# Designing an antibody against a MoaD/ThiS family protein

A phenylalanine stands out in the tail of this target, a MoaD/ThiS family protein from Candidatus Verstraetearchaeota, with two prolines before it and two glycines after. The binder is an antibody Fv, and each round tests swaps on the parent, the best design so far. Every structure and outcome here is a model's prediction, not an experimental finding.

Target sequence: MRVKVSYLSILRDATGVKEEEIQLEEGSTVEDLIGFLIEKYGEKVRRLLTDSEIEQGIMITLDGVLLSKADMKNPISDGSEVLIGLPPFGG

Starting antibody: VH: DVKLQESGGGLVQPGGSLKLSCAASGFPVSRYIISWVRQTPEKRLEWVAYIRSGVPGTYYPDTVKGRFTISRDNAKNTLYLQMNSLKEDTAMYYCARLIFGIEIKGALDVWGAGTTVTVSS VL: DIQMTQSPSSLSASLGGKVTITCKASQDARDEVAWYQHKPGKGPRLLIHYASNLAPGIPSRFSGSGSGRDYSFSISNLEPEDIATYYCLQVYNGATFGGGTKLEIK

Backbone model:
Amino acid sequence: MRVKVSYLSILRDATGVKEEEIQLEEGSTVEDLIGFLIEKYGEKVRRLLTDSEIEQGIMITLDGVLLSKADMKNPISDGSEVLIGLPPFGG
Amino acid sequence: DVKLQESGGGLVQPGGSLKLSCAASGFPVSRYIISWVRQTPEKRLEWVAYIRSGVPGTYYPDTVKGRFTISRDNAKNTLYLQMNSLKEDTAMYYCARLIFGIEIKGALDVWGAGTTVTVSS
Amino acid sequence: DIQMTQSPSSLSASLGGKVTITCKASQDARDEVAWYQHKPGKGPRLLIHYASNLAPGIPSRFSGSGSGRDYSFSISNLEPEDIATYYCLQVYNGATFGGGTKLEIK
């Protein structure tokens, strides 16, 4: 199944692209997608996408819905869109 | 039809306190990042608070940190901004929804009409 | 913190004409720039997001462009309803608005 992933903020810097299409096995979850990205991009992405960073800073949406830690086991559908980035803070 | 409506503005003395409300309809406040933005008398727009959905998380710029507190009542579908130790805080205060999704990749997409706070003698 | 320097602070134009407003970021804003229309008595209205994407329901006579530190916003075929103040917003590092541009139609 195909998943479109878009990157904002430091995730765009860590991956080097604004967005990409990723092929996953049918039945894959958001957690499986995160594992794939860590394997593909290595330490830069691993440090950003650990459970503690997801809970404290990194924002993930699946098909427009903002995900919590409990939502990481949610299944991804063919053609789904995932957005990953940081929420803004004052400046 | 999503909507935000601010209330609770008014005249307050320096050093005083005021609590603003932001009532939401058409979407649950628990699922979105909601912010407070103010427009100063000089017509500048300034972010003053954000609250995350899900996990605990409130965020403030240094200009208001320690004085302002954003909070949420999910049962009433309403956000609050508690403002203490008021000083150079005269402005029109807006609440706005930050959205990160398929159609909009990061912006304040829904705003209220605002409520005025005046800090004066 | 990223500062947004918006130019010009005011401008006048004729109906049916075109105007361009710019915002320069103090650092690379990674295209995470939005543009807003603000009229008295109302909340700001989102026009453009992610530098160049039209918000839902916004006419194509509004446009945005730019990358890095340099962002532009244009209105073509100006209509009387376009009388407003316009703001850029960056959301890459913090949330910082430009100083605004007051548009008048002569």

Numbering runs sequentially along each chain rather than following an antibody scheme.

Round 1. Light E32Y trades an acid for an aromatic ring in CDR-L1, and light A95N adds an amide in CDR-L3. The starting antibody cannot be placed reliably on the target, so the old contacts are unknown. With these swaps, predicted affinity falls. The variant's placement is also uncertain, leaving no structural explanation.

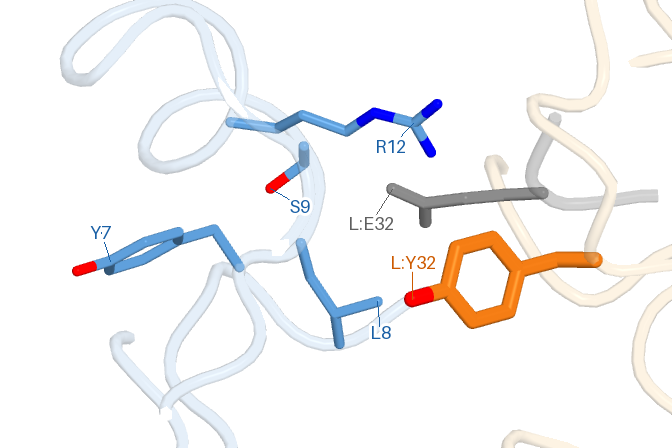
Light E32Y, with the old side chain gray, the new one orange, and target Tyr7, Leu8, Ser9 and Arg12 blue. Only one of the repeated predictions is pictured each time, with dashes for its possible hydrogen bonds; only those that persist from model to model count as bonds in the text.

Round 2. Heavy Y50L removes a ring from CDR-H2, while light G94V gives a CDR-L3 glycine a branched side chain. Neither old residue has known partners. At a quick pass, the pair seems to hurt predicted binding. No dependable pose emerges, and either swap could be responsible.

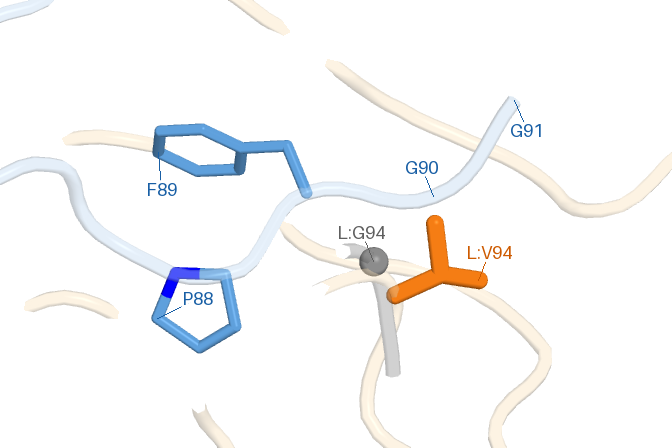
Light G94V, shown with target Pro88, Phe89, Gly90 and Gly91.

Round 3. Light R30E reverses a charge in CDR-L1, and light Y92H puts a smaller ring in CDR-L3, again at positions with unknown contacts. There is reason to expect that together they weaken binding. With the complex still unsettled, the effects of charge and size cannot be separated.

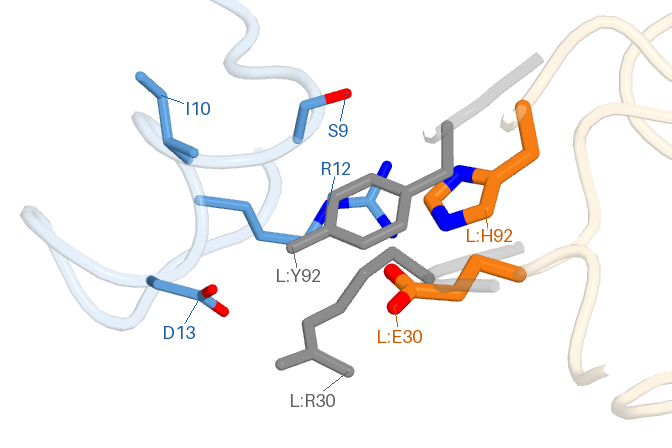
Light R30E and Y92H, shown with target Ser9, Ile10, Arg12 and Asp13.

Round 4. Heavy F100I replaces a flat CDR-H3 ring with a branched hydrocarbon, and light G94E puts an acid in place of glycine. The expected effect on affinity is detrimental. Neither parent nor variant offers trustworthy contacts, though this is another loss involving light Gly94.

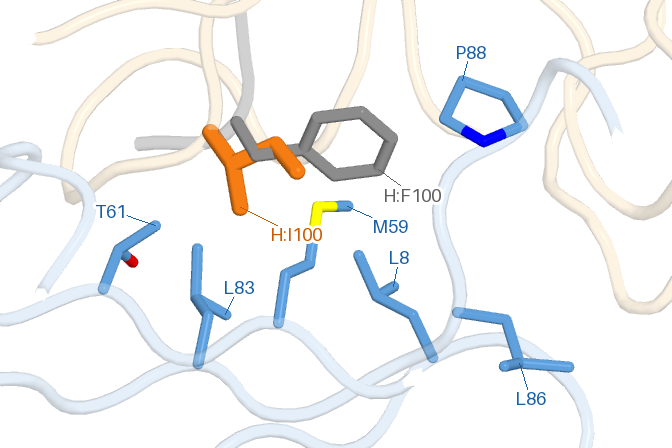
Heavy F100I, shown with target Leu8, Met59, Thr61 and Pro88.

Round 5. Heavy V55K adds a positive charge to CDR-H2, while light R30W exchanges one for a bulky ring. For this binder, the combination is predicted to hinder binding. The interface is undefined both before and after, so the cause stays open.

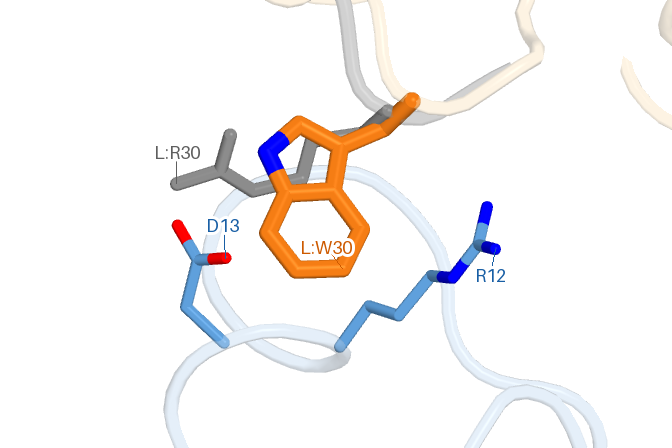
Light R30W, shown with target Arg12 and Asp13.

Round 6. Light G94L changes the CDR-L3 glycine by itself. Through this swap alone, modelled affinity falls, and the starting antibody remains the parent. There is still no reliable pose, but valine, glutamate and leucine here have all accompanied losses. The loop may need glycine's backbone freedom, or may lack room for a side chain.

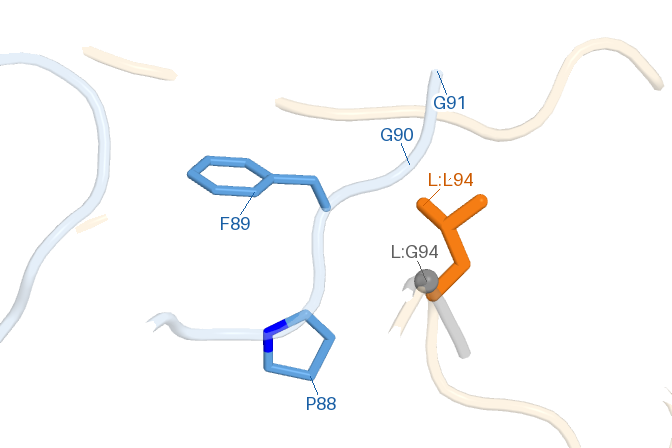
Light G94L, shown with target Pro88, Phe89, Gly90 and Gly91.

Round 7. Heavy G101S adds a small polar side chain to CDR-H3, alongside light Y92H; the old residues' partners are unknown. On a quick reading, the pair seems to help predicted binding, and both swaps enter the parent. A credible pose appears, with heavy Ser101 grazing target Thr61, Gly64 and Leu83, and light His92 resting against target Ser9. Serine may steady the loop, but neither swap is tested alone, and light Y92H also belongs to the losing pair of round 3.

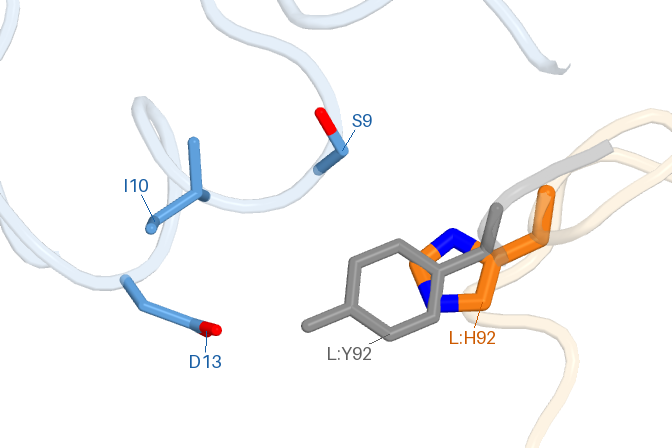
Light Y92H, shown with target Ser9, Ile10 and Asp13.

Round 8. Heavy I102V shortens a CDR-H3 residue lying against target Lys4, Ser6 and Glu81. Light R30S removes an arginine that forms a salt bridge with target Asp13 and a backbone hydrogen bond with target Arg12, whose like charge is close by. Binding is expected to be about the same, so the parent stays. Heavy Val102 only brushes target Glu81, while light Ser30 keeps the hydrogen bond and leans on target Arg12 but loses the salt bridge. Both swaps could be harmless, or their effects could cancel.

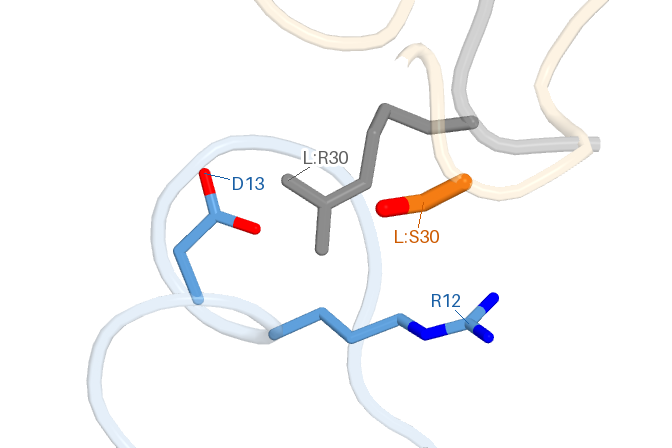
Light R30S, shown with target Arg12 and Asp13.

Round 9. Light V91T and N93Y alter CDR-L3, where the valine sits against target Pro88 and the asparagine scarcely reaches it. No real effect on affinity is expected, and neither swap is kept. Light Thr91, shaped much like valine, preserves the contact, while light Tyr93 finds no lasting partner. Position 93 probably contributes little to the interface.

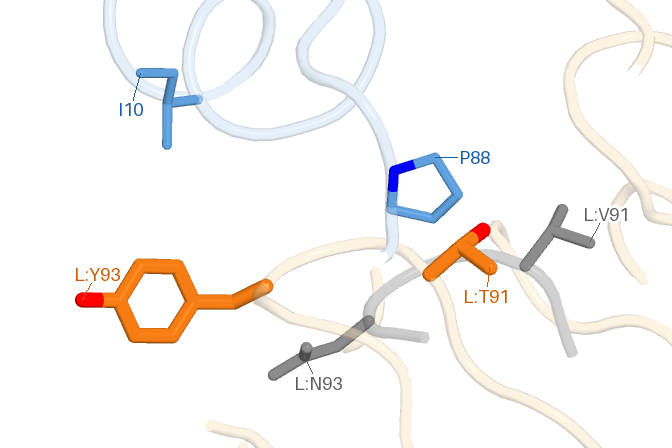
Light V91T and N93Y, shown with target Ile10 and Pro88.

Round 10. Heavy Y59W enlarges a CDR-H2 ring that covers target Phe89 and Gly90. Light Y50F removes the hydroxyl from a CDR-L2 ring touching target Leu8. For this binder, the pair hinders modelled binding and is dropped. Heavy Trp59 keeps target Phe89 but loses Gly90, and light Phe50 meets target Leu8 and Lys18. Elsewhere, heavy Ile33 and Ser53 leave target Leu66. The larger ring may shift the heavy loops, though the missing hydroxyl could also matter.

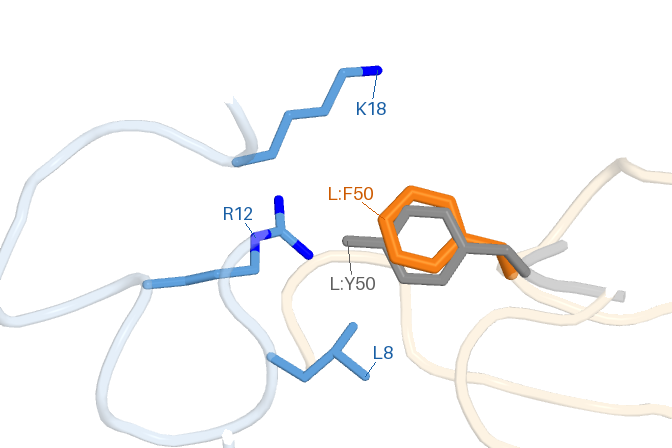
Light Y50F, shown with target Leu8, Arg12 and Lys18.

Round 11. Heavy Y59N replaces that same tyrosine with a small amide, and heavy L98P replaces a CDR-H3 leucine that presses on target Pro88. With these changes, predicted affinity falls sharply, and the parent stands. The antibody can no longer be placed with confidence. Losing two supports for the target's tail is a plausible cause, and proline may also distort CDR-H3.

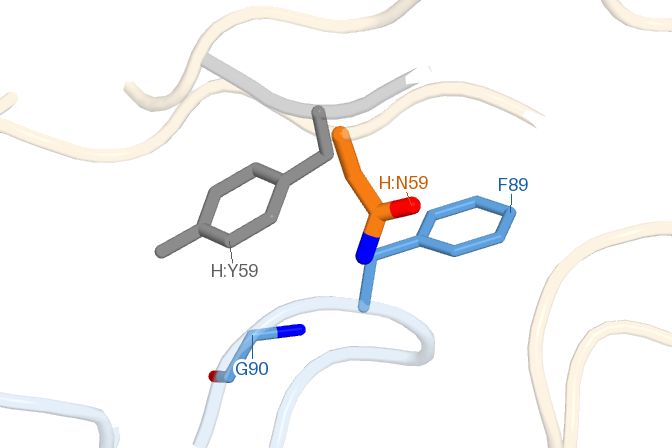
Heavy Y59N, laid onto the parent's pose, with target Phe89 and Gly90.

Round 12. Heavy I102V returns alone, trimming the isoleucine that contacts target Lys4, Ser6 and Glu81. Even at a glance, it seems to help predicted binding greatly, and it joins the parent. Heavy Val102 fits against target Lys4 and Glu81 without Ser6, and light Arg30 loses its backbone hydrogen bond with target Arg12. These contacts do not explain so large a gain; perhaps valine sits more easily against the target's strands. The result suggests that light R30S cancels this benefit in round 8.

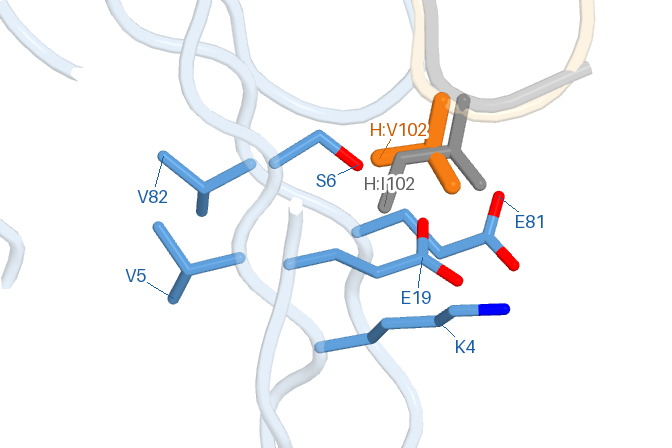
Heavy I102V, shown with target Lys4, Ser6, Glu19 and Glu81.

Round 13. Heavy G106L adds bulk at a CDR-H3 glycine with no consistent target contact. There is reason to expect much weaker binding, so glycine stays. Heavy Leu106 reaches target Leu8 and Pro88, but heavy Arg31 loses both its packing against target Val65 and its backbone hydrogen bond with Leu66. Leucine may wedge the antibody into a poorer position or reshape the loop: a new hydrophobic contact can cost more than it earns.

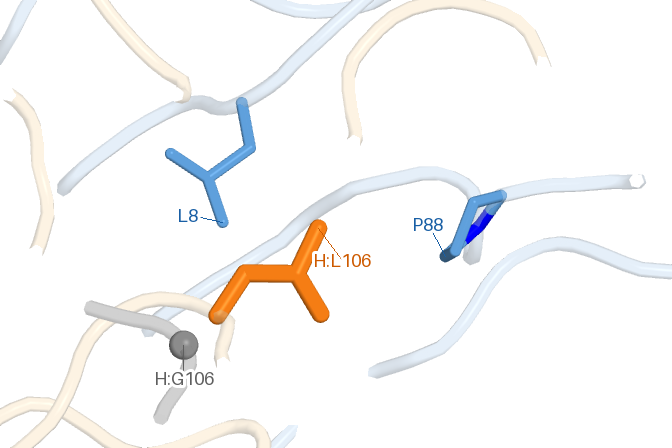
Heavy G106L, shown with target Leu8 and Pro88.

Round 14. Heavy R31K changes a CDR-H1 arginine that touches target Val65, bonds backbone to backbone with Leu66 and forms a salt bridge with Asp71. Heavy E103R reverses the charge of a CDR-H3 glutamate that skims target Glu81. The predicted effect on affinity is beneficial, and both are carried forward. Heavy Lys31 retains the arginine's interactions, heavy Arg103 packs against target Glu81 in a salt bridge, and heavy Tyr32 and Ile99 settle onto target Gly64. Turning repulsion into attraction is the likeliest reason, although neither swap is isolated.

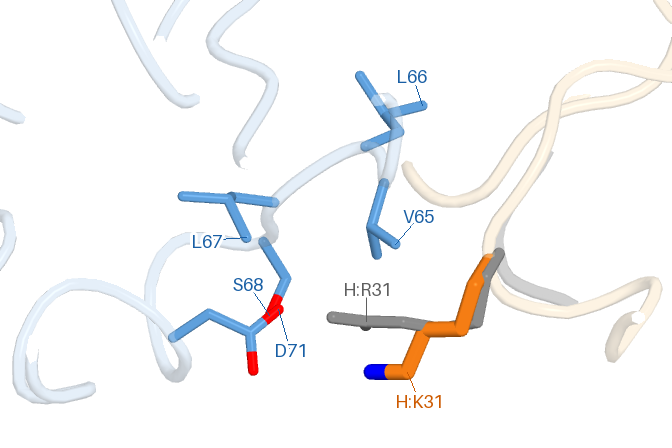
Heavy R31K, shown with target Val65, Leu66 and Asp71.

Round 15. Heavy Y50S shrinks a CDR-H2 residue resting on target Phe89, and heavy R103K changes the partner of target Glu81. For this binder, the pair is predicted to be roughly binding-neutral, leaving the parent unchanged. Heavy Lys103 keeps the salt bridge, suggesting that either positive side chain serves. Heavy Ser50 still contacts target Phe89, and heavy Leu98 now joins it, perhaps compensating for the lost ring.

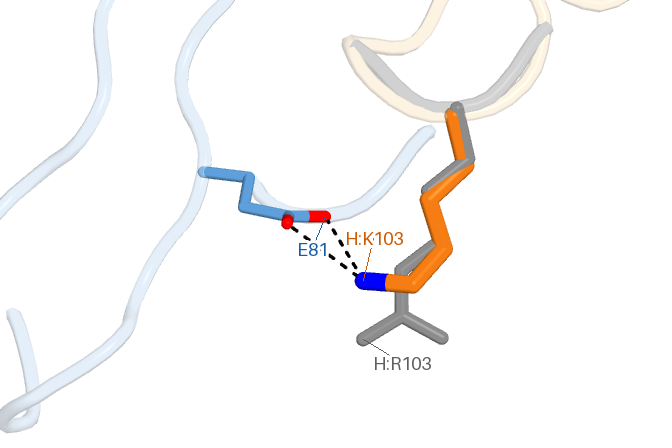
Heavy R103K, shown with target Glu81.

The best design is that of round 14, predicted to bind far better than the start and with a confidently modelled interface. It carries heavy R31K, G101S, I102V and E103R, plus light Y92H.

Final antibody: VH: DVKLQESGGGLVQPGGSLKLSCAASGFPVSKYIISWVRQTPEKRLEWVAYIRSGVPGTYYPDTVKGRFTISRDNAKNTLYLQMNSLKEDTAMYYCARLIFSVRIKGALDVWGAGTTVTVSS VL: DIQMTQSPSSLSASLGGKVTITCKASQDARDEVAWYQHKPGKGPRLLIHYASNLAPGIPSRFSGSGSGRDYSFSISNLEPEDIATYYCLQVHNGATFGGGTKLEIK

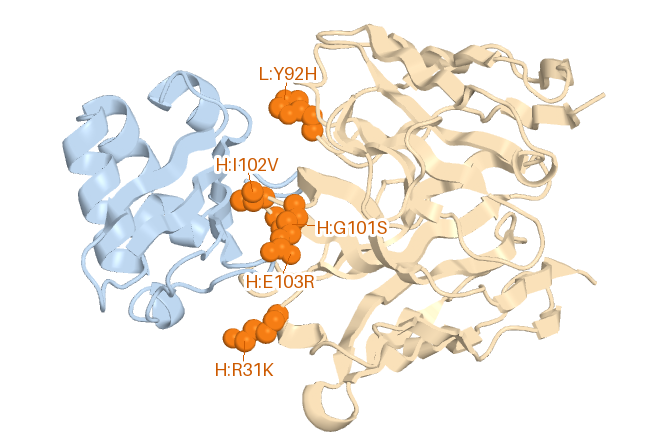
The whole final complex, with the target pale blue, the antibody pale orange and the side chains that differ from the start as orange spheres.

The predictions favor a hydrophobic and aromatic cradle for the target's tail. Heavy Leu98 and Phe100 meet target Pro88, with Phe100 also covering target Leu8 and Met59. Heavy Trp47, Tyr50 and Tyr59 and light Ala95 surround target Phe89, though the ring at heavy 50 appears dispensable. Light 94 is best left as glycine, its backbone hydrogen-bonded to that of target Pro88.

Around this cradle, they favor complementary charges: lysine or arginine at heavy 31 and 103 for target Asp71 and Glu81, heavy Lys105 for target Glu19, light Arg30 for target Asp13, and light Asp31 for target Arg12. Against the target's strands, valine rather than isoleucine at heavy 102 gives the clearest single gain.

They disfavor bulk at light Gly94 or heavy Gly106. On the less certain evidence of paired swaps, they also discourage replacing heavy Tyr59, heavy Leu98 or light Arg30.